The starting design is a 123-residue nanobody that sits against the strands and loops of a DUF4911 domain-containing protein from Caldisphaera.

Target sequence: MQHKKLYRIYFTEFNDENFENIVKILKDKYNSQVNVIKSNVIDEFRAIELYLDSDSYLGEIKNLITSLTSSQYVRVDFIDTTR

Starting nanobody: QVKLEESGGGSVQAGGSLRLSCAASGHTIDLSVVGWFRQVPGKEREGVARILTVLDKPWYADSVRDRFTISQDNAKNTVYLQMNSLKLEDTAIYYCTLTKLSFSSSSGGTIVWGQGTQVTVSS

Backbone model:
Amino acid sequence: MQHKKLYRIYFTEFNDENFENIVKILKDKYNSQVNVIKSNVIDEFRAIELYLDSDSYLGEIKNLITSLTSSQYVRVDFIDTTR
Amino acid sequence: QVKLEESGGGSVQAGGSLRLSCAASGHTIDLSVVGWFRQVPGKEREGVARILTVLDKPWYADSVRDRFTISQDNAKNTVYLQMNSLKLEDTAIYYCTLTKLSFSSSSGGTIVWGQGTQVTVSS
Repeated sequence: MQHKKLYRIYFTEFNDENFENIVKILKDKYNSQVNVIKSNVIDEFRAIELYLDSDSYLGEIKNLITSLTSSQYVRVDFIDTTR
Repeated sequence: QVKLEESGGGSVQAGGSLRLSCAASGHTIDLSVVGWFRQVPGKEREGVARILTVLDKPWYADSVRDRFTISQDNAKNTVYLQMNSLKLEDTAIYYCTLTKLSFSSSSGGTIVWGQGTQVTVSS
């Protein structure tokens, strides 16, 4: 399945095990490739890329991540890669 | 190619307030860590405050917590440091810094420095 809509998910999470669990939940829920990017600038800063087939997932993803991390700092961006 | 310009420094009596500005050009401040370091001549630079712009999340050194507030205005591509209840020990040259967040493992961590702005607190 080709997914051409890129979502970038940013949040803070201090616990590596919880972060890995969040990644697993995203993979299971969306049946899609999940790319993880770790910044060496801010240890708790987490960045995930997720490819999906529409632009309708922003709110759903933000709500899911917010429920899974104890942090109030969550942002989800949509980037159309079909140019 | 990112350039930082600090402003808002000057002289103030203890207990007073100053607001520093750091205007970035050449790149948007989104997806960056923007912050302030300070240096007293003859001493090492110390971190004061920083903001993870994408999440609007600040950090503060213990010595300035509850007195200083870092904030951003993305439309102006500018970060601010509001300094309240200033003390003699806050006297220093204040440098704005920017580090771009990279989603490539090979390019993160490069720090851009401004030229600095003097803050002088007197009794």

Numbering is sequential along each chain, not by an antibody scheme. In CDR2, Leu52, Val54 and Leu55 gather around target Phe45, with Leu55 also reaching target Tyr10, Phe11 and Tyr73 through Arg75. In CDR3, Leu101 lies against target Val41 and Phe45, and Phe103 against target Ile37 and Ala47. Salt bridges join binder Asp30 to target Arg75 and binder Lys57 to target Glu44. All structures and binding effects here are computed, not measured, and may be mistaken.

## Variant 1: G108D

Problem: Is the G108D variant going to bind the target worse?

Solution: No, it is predicted to bind better. In CDR3, Gly108 only grazes target Asn40, whereas aspartate hydrogen-bonds to that residue's backbone. A carboxylate suits an exposed backbone amide and probably helps anchor CDR3 to this target loop. G108D is carried forward.

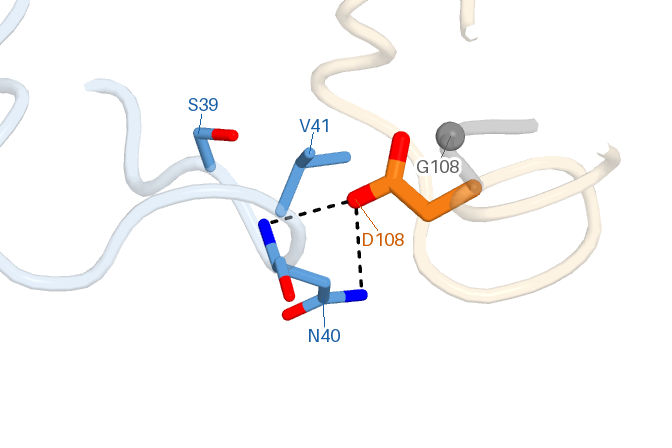
G108D beside target Ser39, Asn40 and Val41, with old side chains in gray, new ones in orange and target residues in blue. Only one of the repeated predictions is pictured each time, with dashes for its possible hydrogen bonds; the text goes by what most predictions agree on, which may be fewer bonds.

## Variant 2: D30E, S105Y

Problem: Do D30E and S105Y leave binding intact?

Solution: Yes, predicted binding is essentially untouched. In CDR1, Glu30 preserves the salt bridge to target Arg75 but approaches the negative target Asp77, which may cancel any benefit. Binder position 105 makes no lasting contact as serine or tyrosine. Neither mutation is kept.

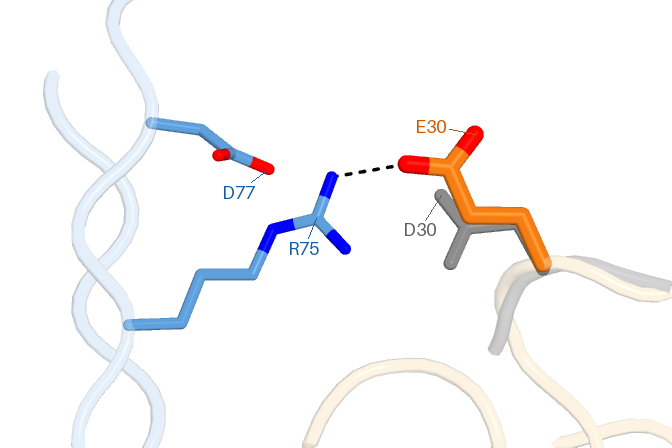
D30E with target Arg75 and Asp77.

## Variant 3: D30G, L55V, S104I

Problem: Do D30G, L55V and S104I weaken binding?

Solution: Yes, they are predicted to. Binder Gly30 cannot pair with target Arg75, and the shorter Val55 no longer reaches target Phe11, Phe45 or Arg75. Binder Val54 also loses its backbone hydrogen bond to that arginine, while position 104 stays off the target. The combined losses likely explain the decline, and the variant is dropped.

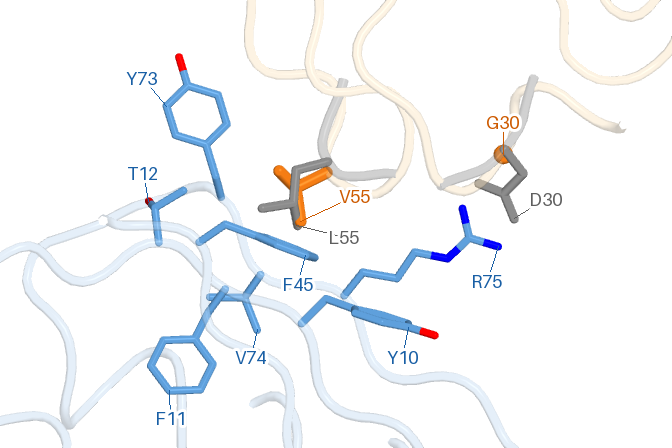
L55V and D30G with target residues including Phe11, Phe45 and Arg75.

## Variant 4: S107T

Problem: Give me a call on S107T: keep, cut, or indifferent?

Solution: Indifferent; predicted binding is flat. Neither serine nor threonine at this CDR3 position holds on to the target, so the extra methyl group seems to have nothing to do. The best design so far stands.

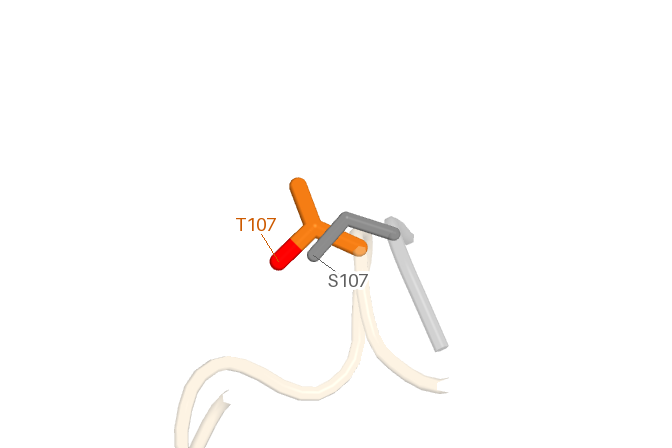
S107T, with no target residue near enough to draw.

## Variant 5: D56W, L101N

Problem: Would D56W with L101N disrupt binding to the target?

Solution: Yes, modelled binding is severely disrupted. Binder Leu101 covers target Val41 and Phe45, but asparagine merely brushes Val41, and binder Phe103 also slips off Phe45. Binder position 56 skims target Tyr73 either way. A polar amide on a hydrophobic patch is the likelier culprit, though the mutations are not separated. Both are discarded.

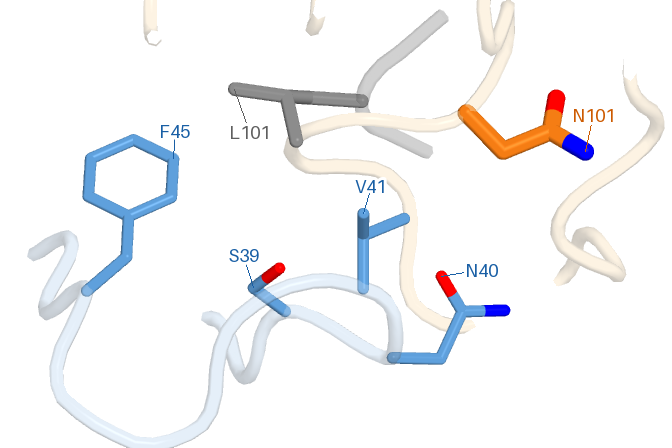
L101N with target Ser39, Asn40, Val41 and Phe45.

## Variant 6: S105T, S107T

Problem: What do you predict S105T and S107T do to target engagement?

Solution: Probably nothing. Both CDR3 positions remain small and polar, and neither has a stable target partner before or after. The serines stay.

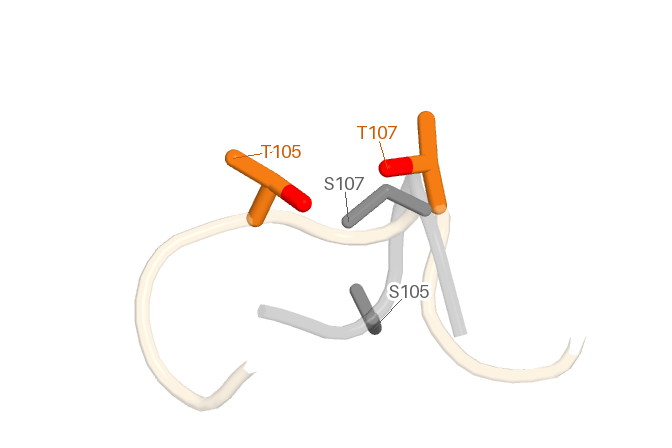
S105T and S107T, with the old binder laid onto the new pose and no target residue near enough to draw.

## Variant 7: L52F, F103W, S105A

Problem: Is the variant with L52F, F103W and S105A going to bind worse?

Solution: Yes, far worse in the prediction. Binder Phe52 retains target Ile42 but loses Phe45, and binder Trp59 comes away from Ile42. In CDR3, Trp103 trades target Phe45 for Arg8 and Tyr10, while position 105 remains unengaged. The larger rings may disturb the fit around target Ile42 and Phe45. Nothing is carried forward.

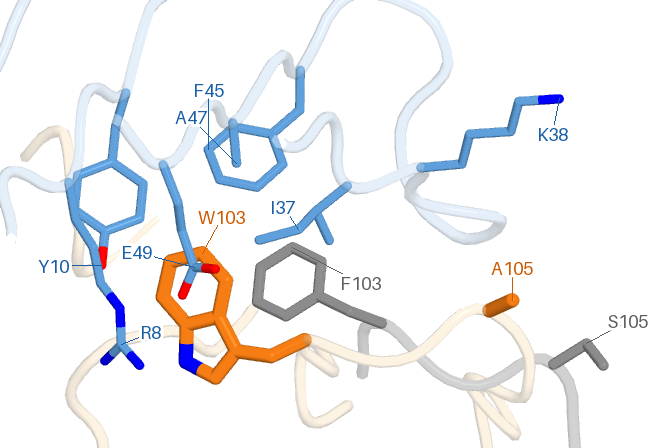
F103W and S105A with target residues including Arg8, Tyr10, Ile37 and Phe45.

## Variant 8: D30F, P58T

Problem: Do D30F and P58T leave binding intact?

Solution: Yes, and they are predicted to improve it. Binder position 30 gives up its salt bridge and instead lays a ring against target Tyr10 and Arg75. Aromatic rings can stack on arginine and cost less to desolvate than carboxylates, which may explain the gain. P58T removes a faint CDR2 contact with target Tyr73, and its share is unknown. Both join the best design so far.

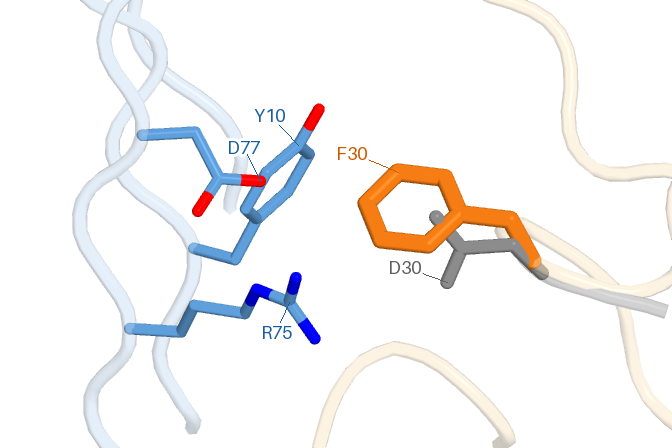
D30F with target Tyr10, Arg75 and Asp77.

## Variant 9: L55W

Problem: Does L55W weaken binding?

Solution: Yes, predicted binding falls sharply. Binder Leu55 nestles among target Tyr10, Phe11, Phe45, Tyr73, Val74 and Arg75. With tryptophan, the nanobody cannot be placed reliably, so there are no new contacts to interpret. The indole is plausibly too large for this pocket. Leucine stays.

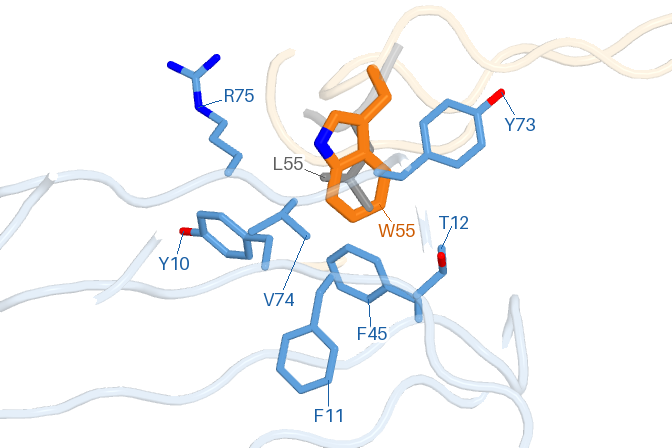
L55W with target residues including Tyr10, Phe45 and Tyr73.

## Variant 10: L52F, D56L

Problem: What is your call on L52F with D56L: keep, cut, or indifferent?

Solution: Cut; computed binding worsens greatly. Binder Phe52 touches target Ile42 as well as Phe45, but binder Trp59 loses Ile42 and binder Leu55 loses target Arg75. Binder position 56 still only skims target Tyr73. Two poor variants now share L52F, suggesting that the ring displaces its neighbours, although it is not tested alone.

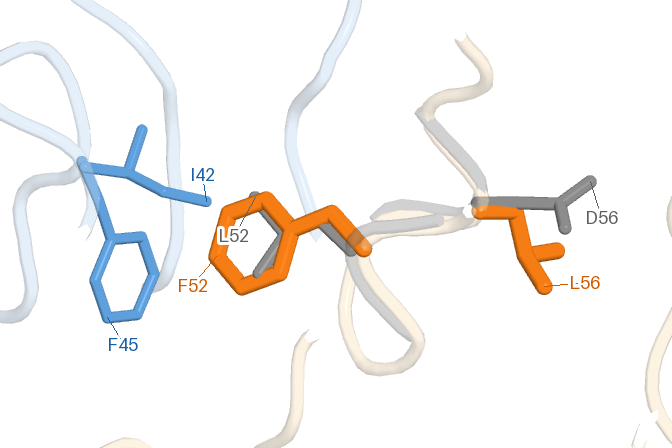
L52F and D56L with target Ile42 and Phe45.

## Variant 11: L55F, D56P, K57M

Problem: Would L55F, D56P and K57M disrupt binding?

Solution: Yes, binding is expected to suffer. Binder Met57 stays against target Tyr73 but lacks lysine's charge for pairing with target Glu44. Binder Phe55 meets the same residues as leucine, and Pro56 remains marginal. The lost salt bridge is one possible cause, alongside crowding or a stiffened CDR2. The variant is set aside.

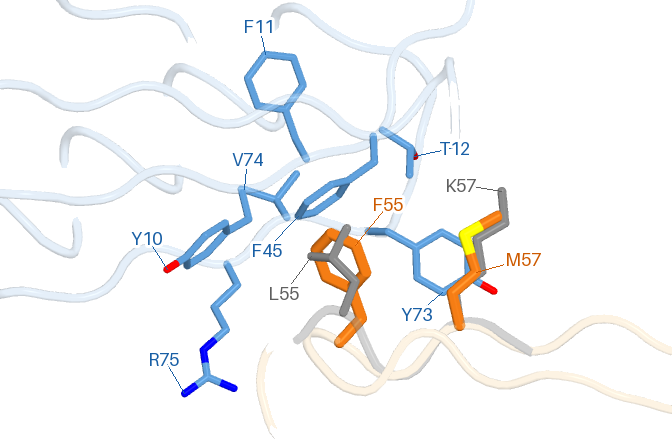
L55F and K57M with target residues including Tyr10, Thr12, Phe45 and Tyr73.

## Variant 12: F30Y, L52G, F103W

Problem: What consequence do you predict F30Y, L52G and F103W have for target engagement?

Solution: Probably much weaker engagement. The original side chains span target Arg75, Phe45 and Ile37, but the variant finds no dependable placement, so contacts cannot explain the result. Stripping away binder Leu52, which rests on target Phe45, is a reasonable suspect. None of the mutations is kept.

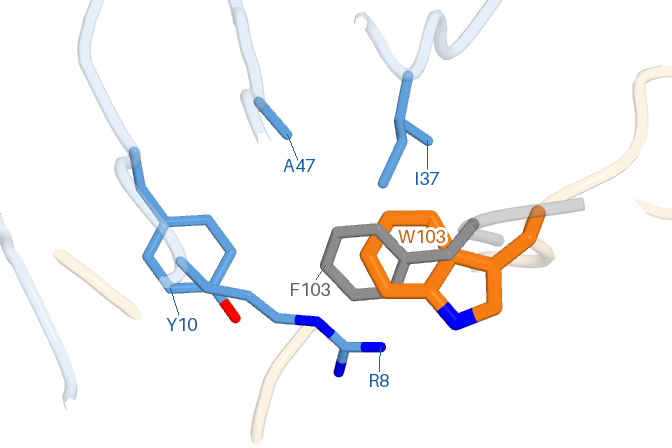
F103W with target Arg8, Tyr10, Ile37 and Ala47, the variant laid onto the earlier design's pose.

## Variant 13: R50N, L101I, F103W

Problem: Is the variant with R50N, L101I and F103W going to bind worse?

Solution: No, it is predicted to bind about equally. Binder Ile101 maintains hydrophobic contact with target Val41 and Phe45, and R50N costs only a glancing touch on target Ile42. Binder Trp103 extends to target Ile48 and Glu49 without a net gain. Its apparent tolerance here casts more suspicion on position 52 in the earlier F103W variants. The best design so far is unchanged.

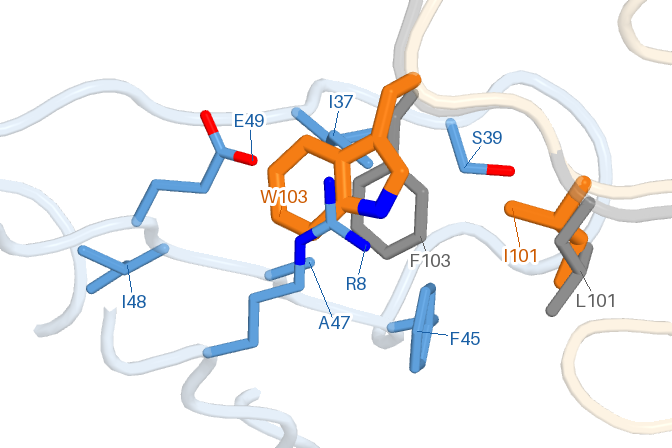
F103W and L101I with target residues including Ile37, Phe45, Ile48 and Glu49.

## Variant 14: S107T

Problem: With binder Phe30 and Thr58 in place, does S107T leave binding intact?

Solution: Yes, modelled binding is essentially as before. This CDR3 position again forms no persistent contact with either side chain, and the mutation is not adopted.

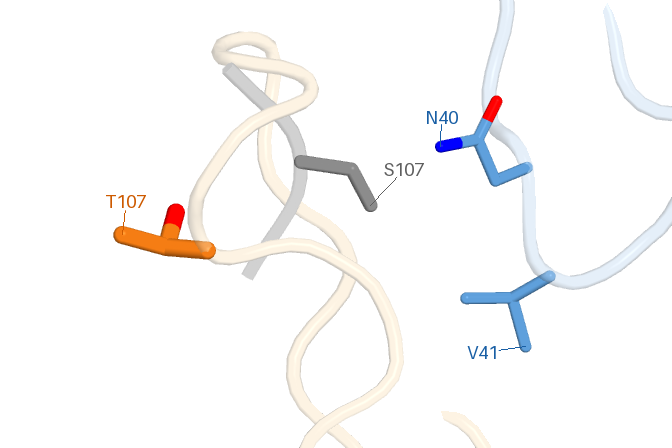
S107T with target Asn40 and Val41.

## Variant 15: S102D, F103V

Problem: Do S102D and F103V weaken binding?

Solution: No, predicted binding looks unaffected. Binder Val103 keeps target Ile37 but gives up Arg8, Tyr10 and Ala47, while binder Asp102 loses serine's light touch on target Ile37 and Lys38. The contacts do not explain why this costs so little; perhaps the ring's wider reach adds little energy. Neither mutation is retained.

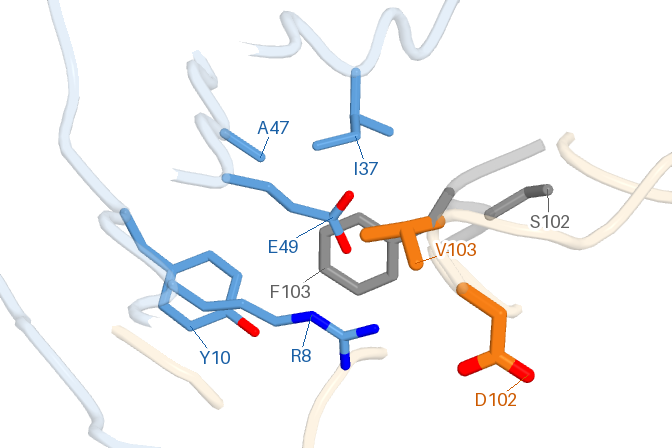
F103V and S102D with target residues including Arg8, Tyr10, Ile37 and Ala47.

## Variant 16: V33W, S107L

Problem: Give me a call on V33W with S107L: keep, cut, or indifferent?

Solution: Cut; predicted binding is far worse. In CDR1, Trp33 meets target Val41 and Ile42 just as valine does, but binder Trp59 loses Ile42, as in both L52F variants. Binder position 107 stays clear of the target, so crowding by the indole is the more plausible cause.

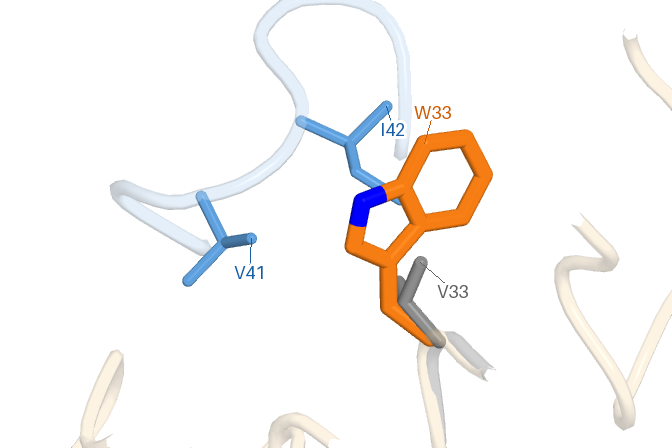
V33W with target Val41 and Ile42.

## Variant 17: S105T, S106G, S107T

Problem: Would S105T, S106G and S107T disrupt binding?

Solution: No, they enhance predicted binding. None of these CDR3 serines has a steady partner, but Gly106 now forms a backbone-to-backbone hydrogen bond with target Lys38, and binder Thr107 bonds to the same residue's backbone. Binder Thr105 stays free. Elsewhere, binder Arg50 bonds to the backbone of target Val41, and binder Leu101 shifts from target Val41 to Ile37.

The threonines made no difference on an earlier design, so glycine's flexibility may let the loop settle, possibly with their help. All three mutations are kept.

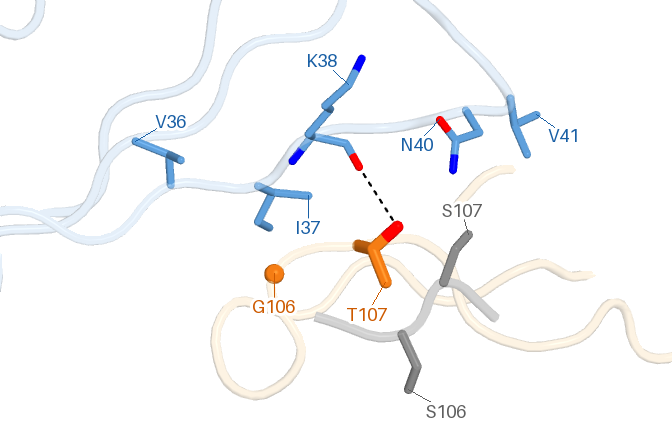
S107T and S106G with target residues including Ile37, Lys38 and Asn40.

## What this target wants

The best design overall carries D30F, P58T, S105T, S106G, S107T and G108D. It is predicted to bind far better than the start, with a confidently modelled interface.

Final nanobody: QVKLEESGGGSVQAGGSLRLSCAASGHTIFLSVVGWFRQVPGKEREGVARILTVLDKTWYADSVRDRFTISQDNAKNTVYLQMNSLKLEDTAIYYCTLTKLSFSTGTDGTIVWGQGTQVTVSS

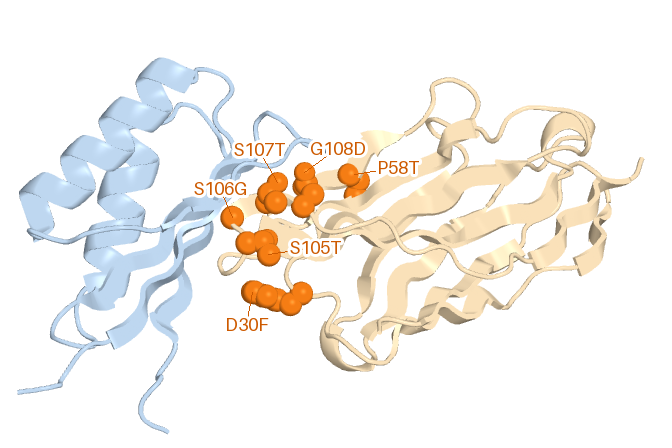
The whole final complex, with the target pale blue, the binder pale orange and side chains that differ from the start as orange spheres.

The predictions favor medium-sized hydrophobic side chains at the centre: binder Val33, Leu52, Val54, Leu55 and leucine or isoleucine at 101, covering the patch around target Tyr10, Ile42 and Phe45. Around this core, they favor binder Phe30 against target Arg75 and keeping binder Lys57 opposite target Glu44. Binder position 103 appears to accept hydrophobic residues of varied size. In CDR3, Gly106, Thr107 and Asp108 supply hydrogen bonds to the target loop from Lys38 to Val41.

Judging mostly from combined mutations, the predictions argue against bulky rings at binder positions 33, 52 and 55, smaller residues at 52 and 55, a polar residue at 101, and changes that pull binder Trp59 away from target Ile42.